Q: The target is a CHAP domain-containing protein from Bacillales.

Its sequence: MACSISTLGEVIAAEIGTTESPAGSNKTKYGAWYGLDGNPWCDMFQAWCANQVGALDICGKYAYTPSHANFFQNKGAWYTNPQKGDYAFFHNDTRICHIGWVEKVIDNDTVQTIEGNTGNDSDADGGQVQRRKRSISGTRSLYIAGFGRPAYVSG

The starting minibinder: DEQRMVEAMRNSQNFKNLVKVLKKEGASEDAIKWAVDNYARSQGVSDPVVKGKLLKIFKRLYKEQ

Folding the sequences together gives this model.
């Protein structure tokens, strides 16, 4: 299914402020839809949004973020430089562990993302859908390893 | 005991759903460890020795699916 960046972005942004219920439970409508409620949900959130606009073919449907990164790598759609509409894949000390959707490229090292499973003091296991500013170079314990670029259509 | 852990996992909807994800998204060693961490979290288990037992049980039951 073909989808523009703005069409997907509107769905993703409309979810800002959605929280786990109960707090701390990892229970969300995204996990319920995906069939893994109670588990980390950053990528299930992104899949839910893509499903709302019929874009799972270009975006992928994954709960396990390393498999989602591999999806883009296998398609030749993996990049080191961000563009609006990309998925940013975060890496901890050992593996890809978190994902955000790039709403805006702010500068050479900074993107603005919309992310599920994030919050004030937790970068990758928080309880909310939030807009974040993220350093690409980051730290050893959390940096952006690359960008997966869905095959959007223009406008 | 270990037999109780086996039956708890076998009957767990969380385990059944994790198996579905692994079959669909890939069951590499790291993906299986990820799934076991999720299962352990759902059971309130943080002790590495107990998580190691859960890993062995998970792998056994996964092959039965």
């Amino acid at each position: 299914m073909a989808c523009s960046i703005s069409t997907l972005g509107e769905v993703i942004a409309a979810e800002i402020g959605t929280t786990e219920s109960p707090a701390g439970s990892n229970k969300t409508k995204y996990g319920a839809w995906y069939g893994l409620d109670g588990n980390p949900w950053c990528d299930m959130f992104q899949a839910w949004c893509a499903n709302q606009v019929g874009a799972l073919d270009i975006c992928g449907k994954y709960a396990y973020t390393p498999s989602h990164a591999n999806f883009f790598q296998n398609k030749g759609a993996w990049y080191t430089n961000p563009q609006k509409g990309d998925y940013a894949f975060f890496h901890n000390d050992t593996r890809i562990c978190h994902i955000g959707w790039v709403e805006k490229v702010i500068d050479n090292d900074t993107v603005q993302t919309i992310e599920g499973n994030t919050g004030n003091d937790s970068d990758a296991d928080g309880g909310q859908v939030q807009r974040r500013k993220r350093s690409i170079s980051g730290t050893r314990s959390l940096y952006i390893a690359g960008f997966g670029r869905p095959a959007y259509v223009s406008g | 005991d270990e037999q109780r852990m086996v039956e708890a996992m076998r009957n767990s909807q969380n385990f059944k759903n994790l198996v579905k994800v692994l079959k669909k998204e890939g069951a590499s060693e790291d993906a299986i460890k990820w799934a076991v961490d999720n299962y352990a979290r759902s059971q309130g288990v943080s002790d590495p020795v107990v998580k190691g037992k859960l890993l062995k049980i998970f792998k056994r039951l996964y092959k039965e699916q």

A: All structures and outcomes here are computed by comparing modelled interfaces, not measured.

Q: Up, down, or flat: predicted binding with methionine in place of the binder's Glu25?

A: Down. Glu25, in helix 2, hydrogen-bonds to the target's Tyr34 and the backbone of Ala63 and Tyr64. It also rests against target Tyr62, and its own backbone bonds to Ser67. With methionine, the complex cannot be modelled reliably, probably because this polar network needs the carboxylate.

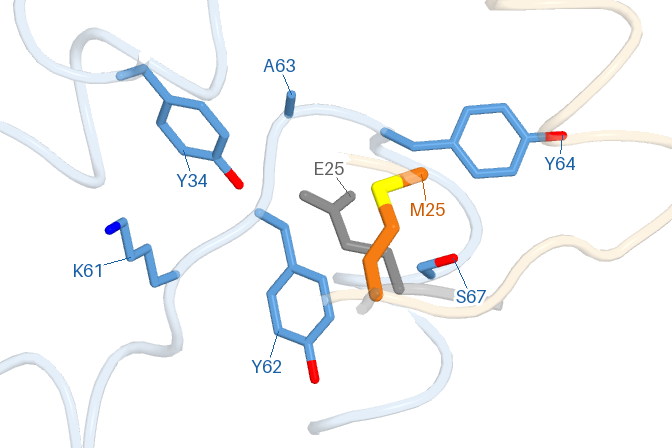
Methionine in place of Glu25 near target Tyr34, Tyr62, Ala63 and Tyr64, with the old side chain gray, the new one orange and target residues blue. Only one of the repeated predictions is pictured each time, with dashes for its possible hydrogen bonds; the discussion ignores those that don't recur across predictions.

Q: Say the binder has glutamine in place of Arg41. Predicted gain, loss, or no real change?

A: No real change, so the baseline stays. Arg41, in helix 3, forms a salt bridge with the target's Asp125, while glutamine only grazes target Asn26 and Pro40. The charge pair seems dispensable.

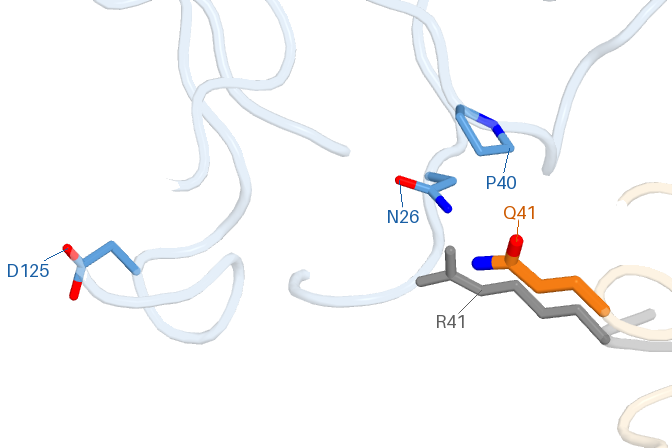
Glutamine in place of Arg41, with target Asn26, Pro40 and Asp125.

Q: What is leucine in place of the binder's Asn14 expected to do?

A: It enhances predicted binding, and this candidate becomes the baseline. In helix 2, asparagine brushes the target's Asn39, and leucine brushes Leu36 as well. Meanwhile, binder Glu25 loses its hydrogen bonds to target Tyr64 and Ser67, and binder Ala31 its bond to Tyr64. A nonpolar neighbour may suit Leu36, but the contacts do not clearly explain the gain.

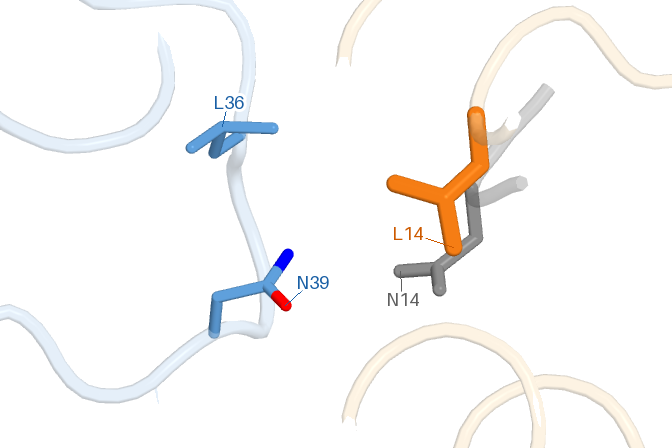
Leucine in place of Asn14, with target Leu36 and Asn39.

Q: On this baseline, does methionine in place of the binder's Glu25 send predicted binding up, down, or nowhere?

A: Down again, with no trustworthy arrangement of the complex. Here glutamate still hydrogen-bonds to the target's Tyr34 and Ala63 backbone, and lies against Tyr34 and Tyr62. Methionine has similar reach, so the missing oxygens are the likely problem.

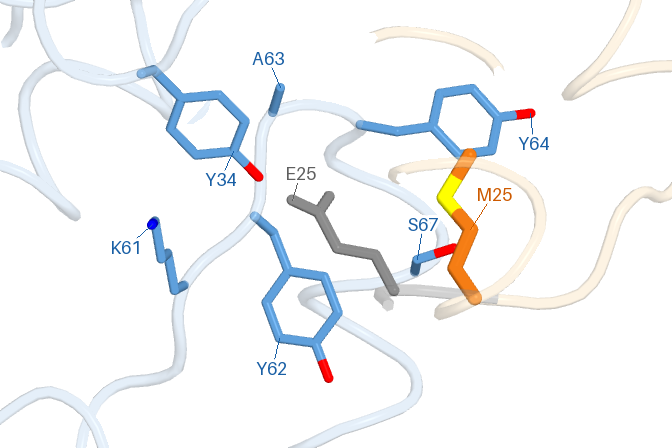
Methionine in place of Glu25, with target Tyr34, Tyr62 and Ala63.

Q: Suppose we put glutamine in place of the binder's Asn17. Gain, loss, or no real change in the prediction?

A: A loss. Asn17, in helix 2, hydrogen-bonds to the backbone of Gly35 in a target loop. Glutamine carries the same amide one carbon farther out, perhaps too far, though this candidate's placement is too uncertain to tell.

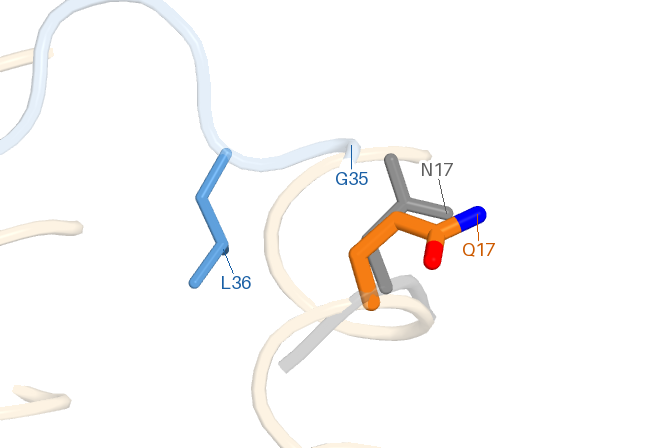
Glutamine in place of Asn17, with target Gly35 and Leu36.

Q: Explain what arginine in place of the binder's Asn17 does to predicted binding.

A: It impairs it severely, and the docking is again uncertain. Arginine can donate hydrogen bonds, but it is charged and much longer. The close approach to the target's Gly35 backbone seems to call for a short side chain.

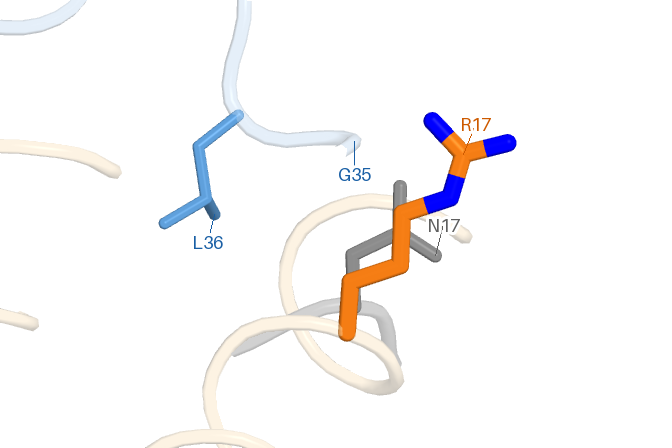
Arginine in place of Asn17, with target Gly35 and Leu36.

Q: Up, down, or flat in the prediction: leucine in place of the binder's Trp34?

A: Far down. Trp34, in helix 3, lies against Ala63 and Tyr64 in a target loop. With leucine, no dependable binding geometry emerges. Being nonpolar is apparently not enough, and the broad ring probably covers surface that leucine cannot.

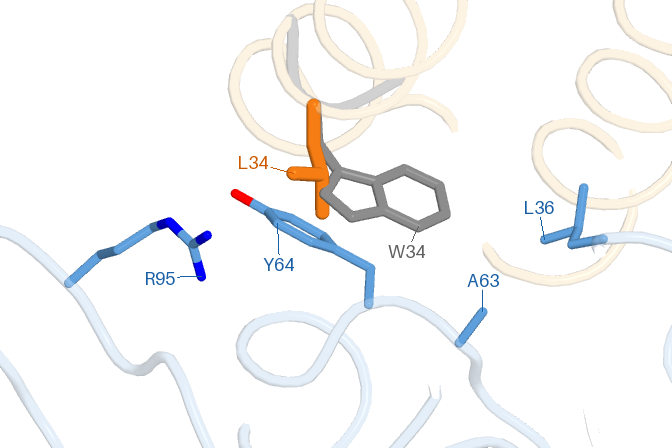
Leucine in place of Trp34, overlaid on the baseline's pose, with target Leu36, Ala63, Tyr64 and Arg95.

Q: Say the binder gets leucine in place of Asn38. Is a gain, a loss, or no real change expected?

A: A large predicted gain, and the mutation joins Leu14 in the baseline. Both side chains sit on helix 3 against the target's Asn39, so the contacts alone do not explain it. Leucine may avoid burying an unpaired amide, and it generally favors helices more than asparagine does.

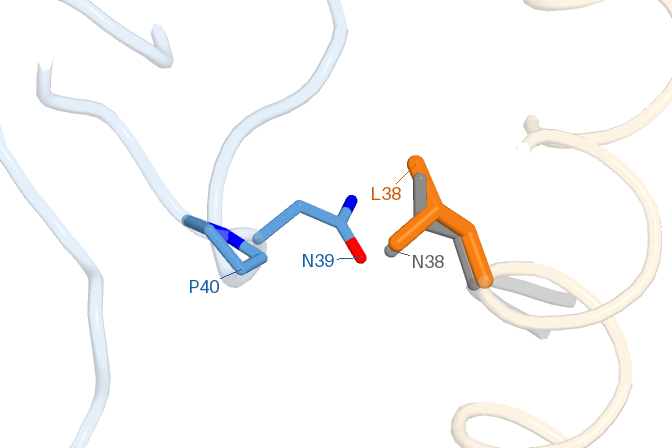
Leucine in place of Asn38, with target Asn39 and Pro40.

Q: How does aspartate in place of the binder's Ser28 affect modelled binding?

A: It leaves it essentially unchanged, and serine stays. Neither residue makes lasting contact with the target from this loop, so the added charge presumably has no partner.

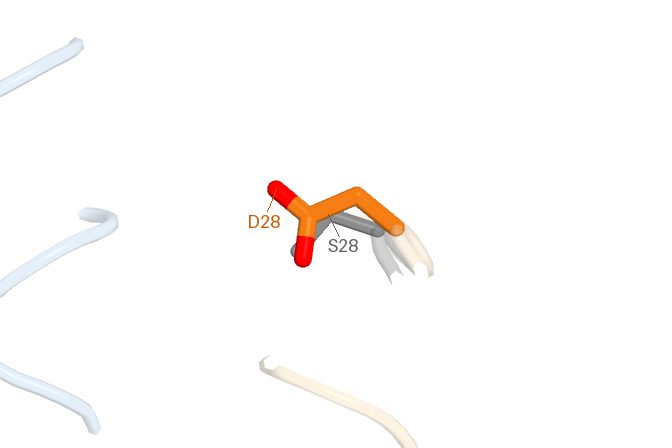
Aspartate in place of Ser28, with no target residue close enough to draw.

Q: With phenylalanine in place of the binder's own Tyr62, is predicted binding up, down, or flat?

A: Flat, so tyrosine is kept. Neither ring holds any contact with the target from helix 4, and the hydroxyl appears to matter little.

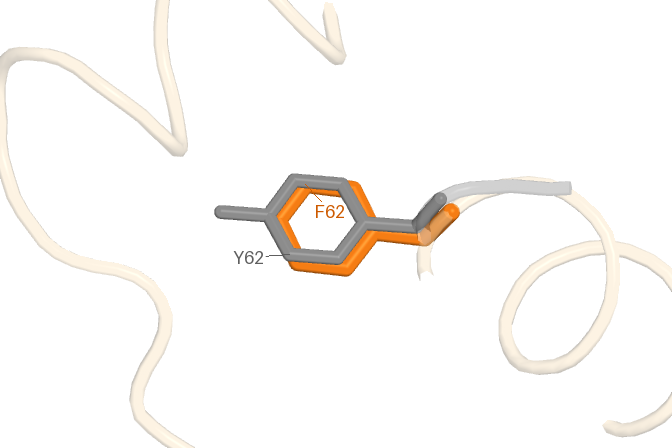
Phenylalanine in place of binder Tyr62, with no target residue close enough to draw.

Q: Imagine glutamate in place of the binder's Lys24. Predicted gain, loss, or no real change?

A: A gain, carried into the baseline alongside Leu14 and Leu38. Lys24, in helix 2, has no persistent target contact, while glutamate just reaches the target's Lys61. No salt bridge appears, but reversing the charge plausibly turns mild repulsion into attraction.

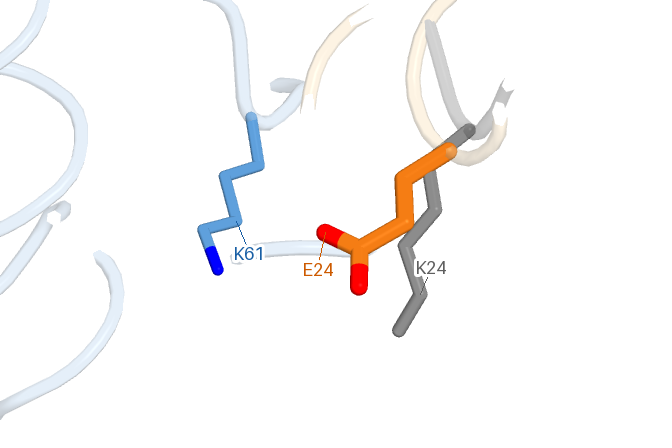
Glutamate in place of Lys24, with target Lys61.

Q: Explain the predicted effect of aspartate in place of the binder's Glu25.

A: It impairs binding in the model and is not kept. Aspartate retains the hydrogen bonds to the target's Tyr34 and Ala63 backbone and still meets target Tyr62. However, it loses glutamate's packing against Tyr34 and Lys61. Together with the methionine candidates, this suggests the position needs both the carboxylate and the length.

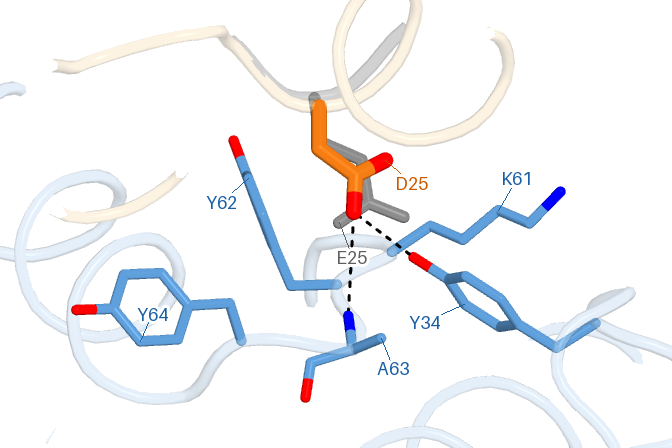
Aspartate in place of Glu25, with target Tyr34, Lys61, Tyr62 and Ala63.

Q: Up, down, or flat: computed binding with phenylalanine in place of the binder's Arg41?

A: Sharply down. In this baseline, arginine only skims the target's Pro40. Phenylalanine finds no stable contact, although binder Trp34 gains one with target Leu36. These shifts hardly account for so large a drop. Since glutamine was tolerated earlier, the position may prefer a flexible, polar side chain.

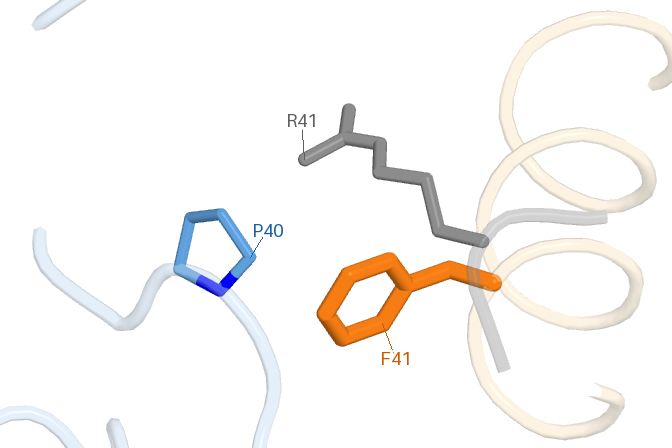
Phenylalanine in place of Arg41, with target Pro40.

Q: Say we use isoleucine in place of the binder's Leu18. Gain, loss, or no real change in predicted binding?

A: A loss. Leu18, in helix 2, nestles against the target's Leu36, which isoleucine scarcely reaches. The two are equal in size, but isoleucine branches nearer the backbone, so shape is the likely cause.

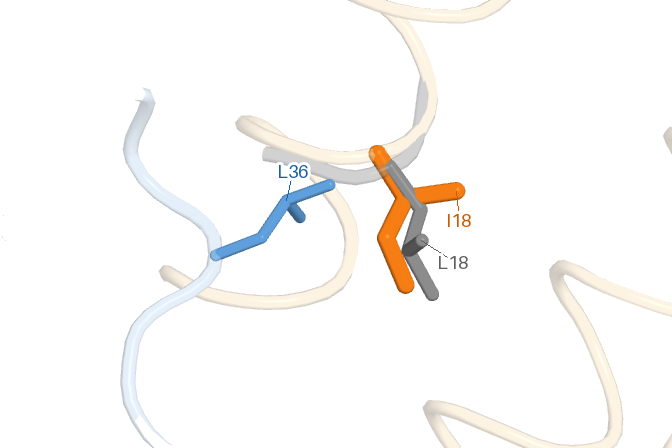
Isoleucine in place of Leu18, with target Leu36.

Q: What does glutamate in place of the binder's Leu18 do in the prediction?

A: It greatly impairs predicted binding, leaving the binder's placement in doubt. A carboxylate is costly to bury and would make a poor partner for the target's nonpolar Leu36.

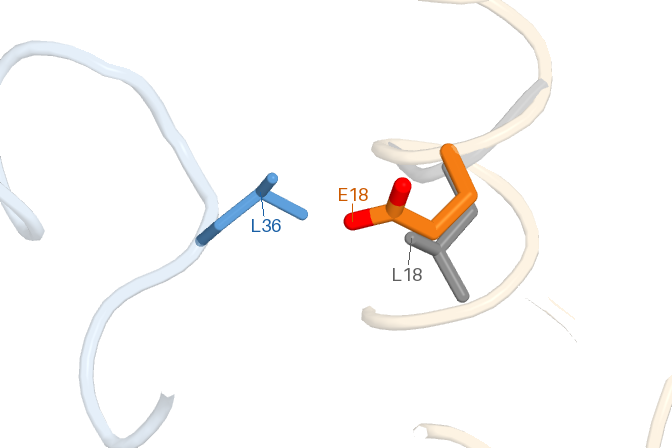
Glutamate in place of Leu18, overlaid on the baseline's pose, with target Leu36.

Q: With Glu24 and Leu38 now present, is predicted binding up, down, or flat for glutamine in place of the binder's Asn17?

A: Down, as before. Asparagine both sits against the target's Gly35 and hydrogen-bonds to its backbone, whereas glutamine only brushes Gly35 and Leu36. Binder Val21 also loses its packing on target Tyr34, hinting that the longer side chain unsettles helix 2.

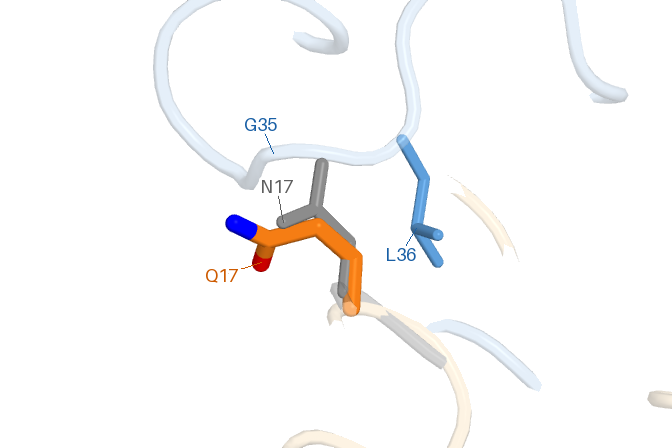
Glutamine in place of Asn17, with target Gly35 and Leu36.

Q: Suppose the binder has tyrosine in place of Leu38. Predicted gain, loss, or no real change?

A: A loss, so leucine stays. Tyrosine keeps the contact with the target's Asn39, adds Leu36 and Pro40, and hydrogen-bonds to the Pro40 backbone. Binder Arg41 also settles against Pro40. But binder Asp30 loses its packing and backbone hydrogen bond with target Tyr64. The larger ring may shift helix 3, gaining at one end and losing more at the other.

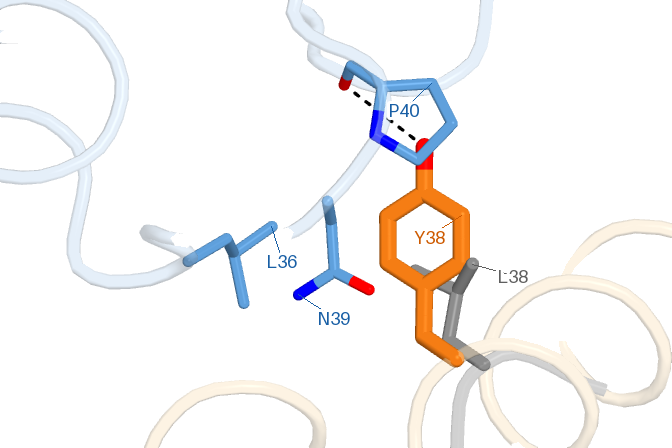
Tyrosine in place of Leu38, with target Leu36, Asn39 and Pro40.

Q: Which candidate is best overall?

A: The one with leucine in place of Asn14, glutamate in place of Lys24 and leucine in place of Asn38. It is predicted to bind far better than the starting design, with a confidently modelled interface.

Its sequence: DEQRMVEAMRNSQLFKNLVKVLKEEGASEDAIKWAVDLYARSQGVSDPVVKGKLLKIFKRLYKEQ

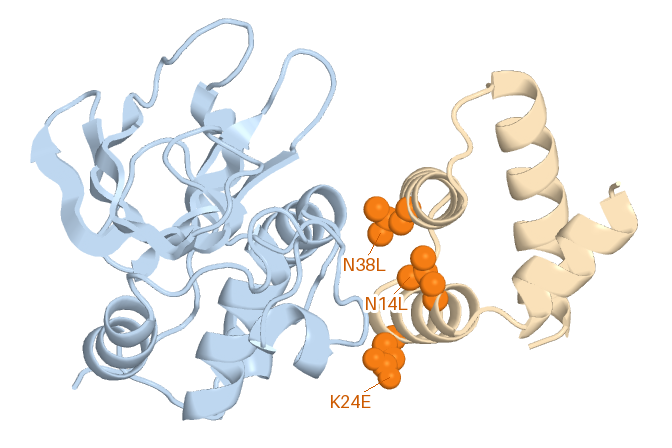
The final complex, with the target pale blue, the binder pale orange and the side chains that differ from the start as orange spheres.

Q: What does this target want from a binder?

A: The predictions favor binder helices 2 and 3 lying across the target's Tyr34 to Pro40 and Lys61 to Tyr64 stretches. Helix 2 needs a short amide at 17 for the Gly35 backbone, leucine at 18 for Leu36, and glutamate at 25 for Tyr34 and the Ala63 backbone. Val21 adds packing on Tyr34 and Leu36. At the margins, leucine is favored at 14, and glutamate at 24 near Lys61.

On helix 3, the predictions favor tryptophan's broad ring at 34 against the target's Ala63 and Tyr64, and leucine at 38 against Asn39. Binder Asp30 and Ala31 also meet Tyr64, though no mutation tests them.

They argue against longer side chains at 17, early branching or an acid at 18, a shorter or nonpolar residue at 25, a smaller one at 34, and aromatic rings at 38 or 41. Extra contacts in one spot need not improve predicted binding if others are lost elsewhere.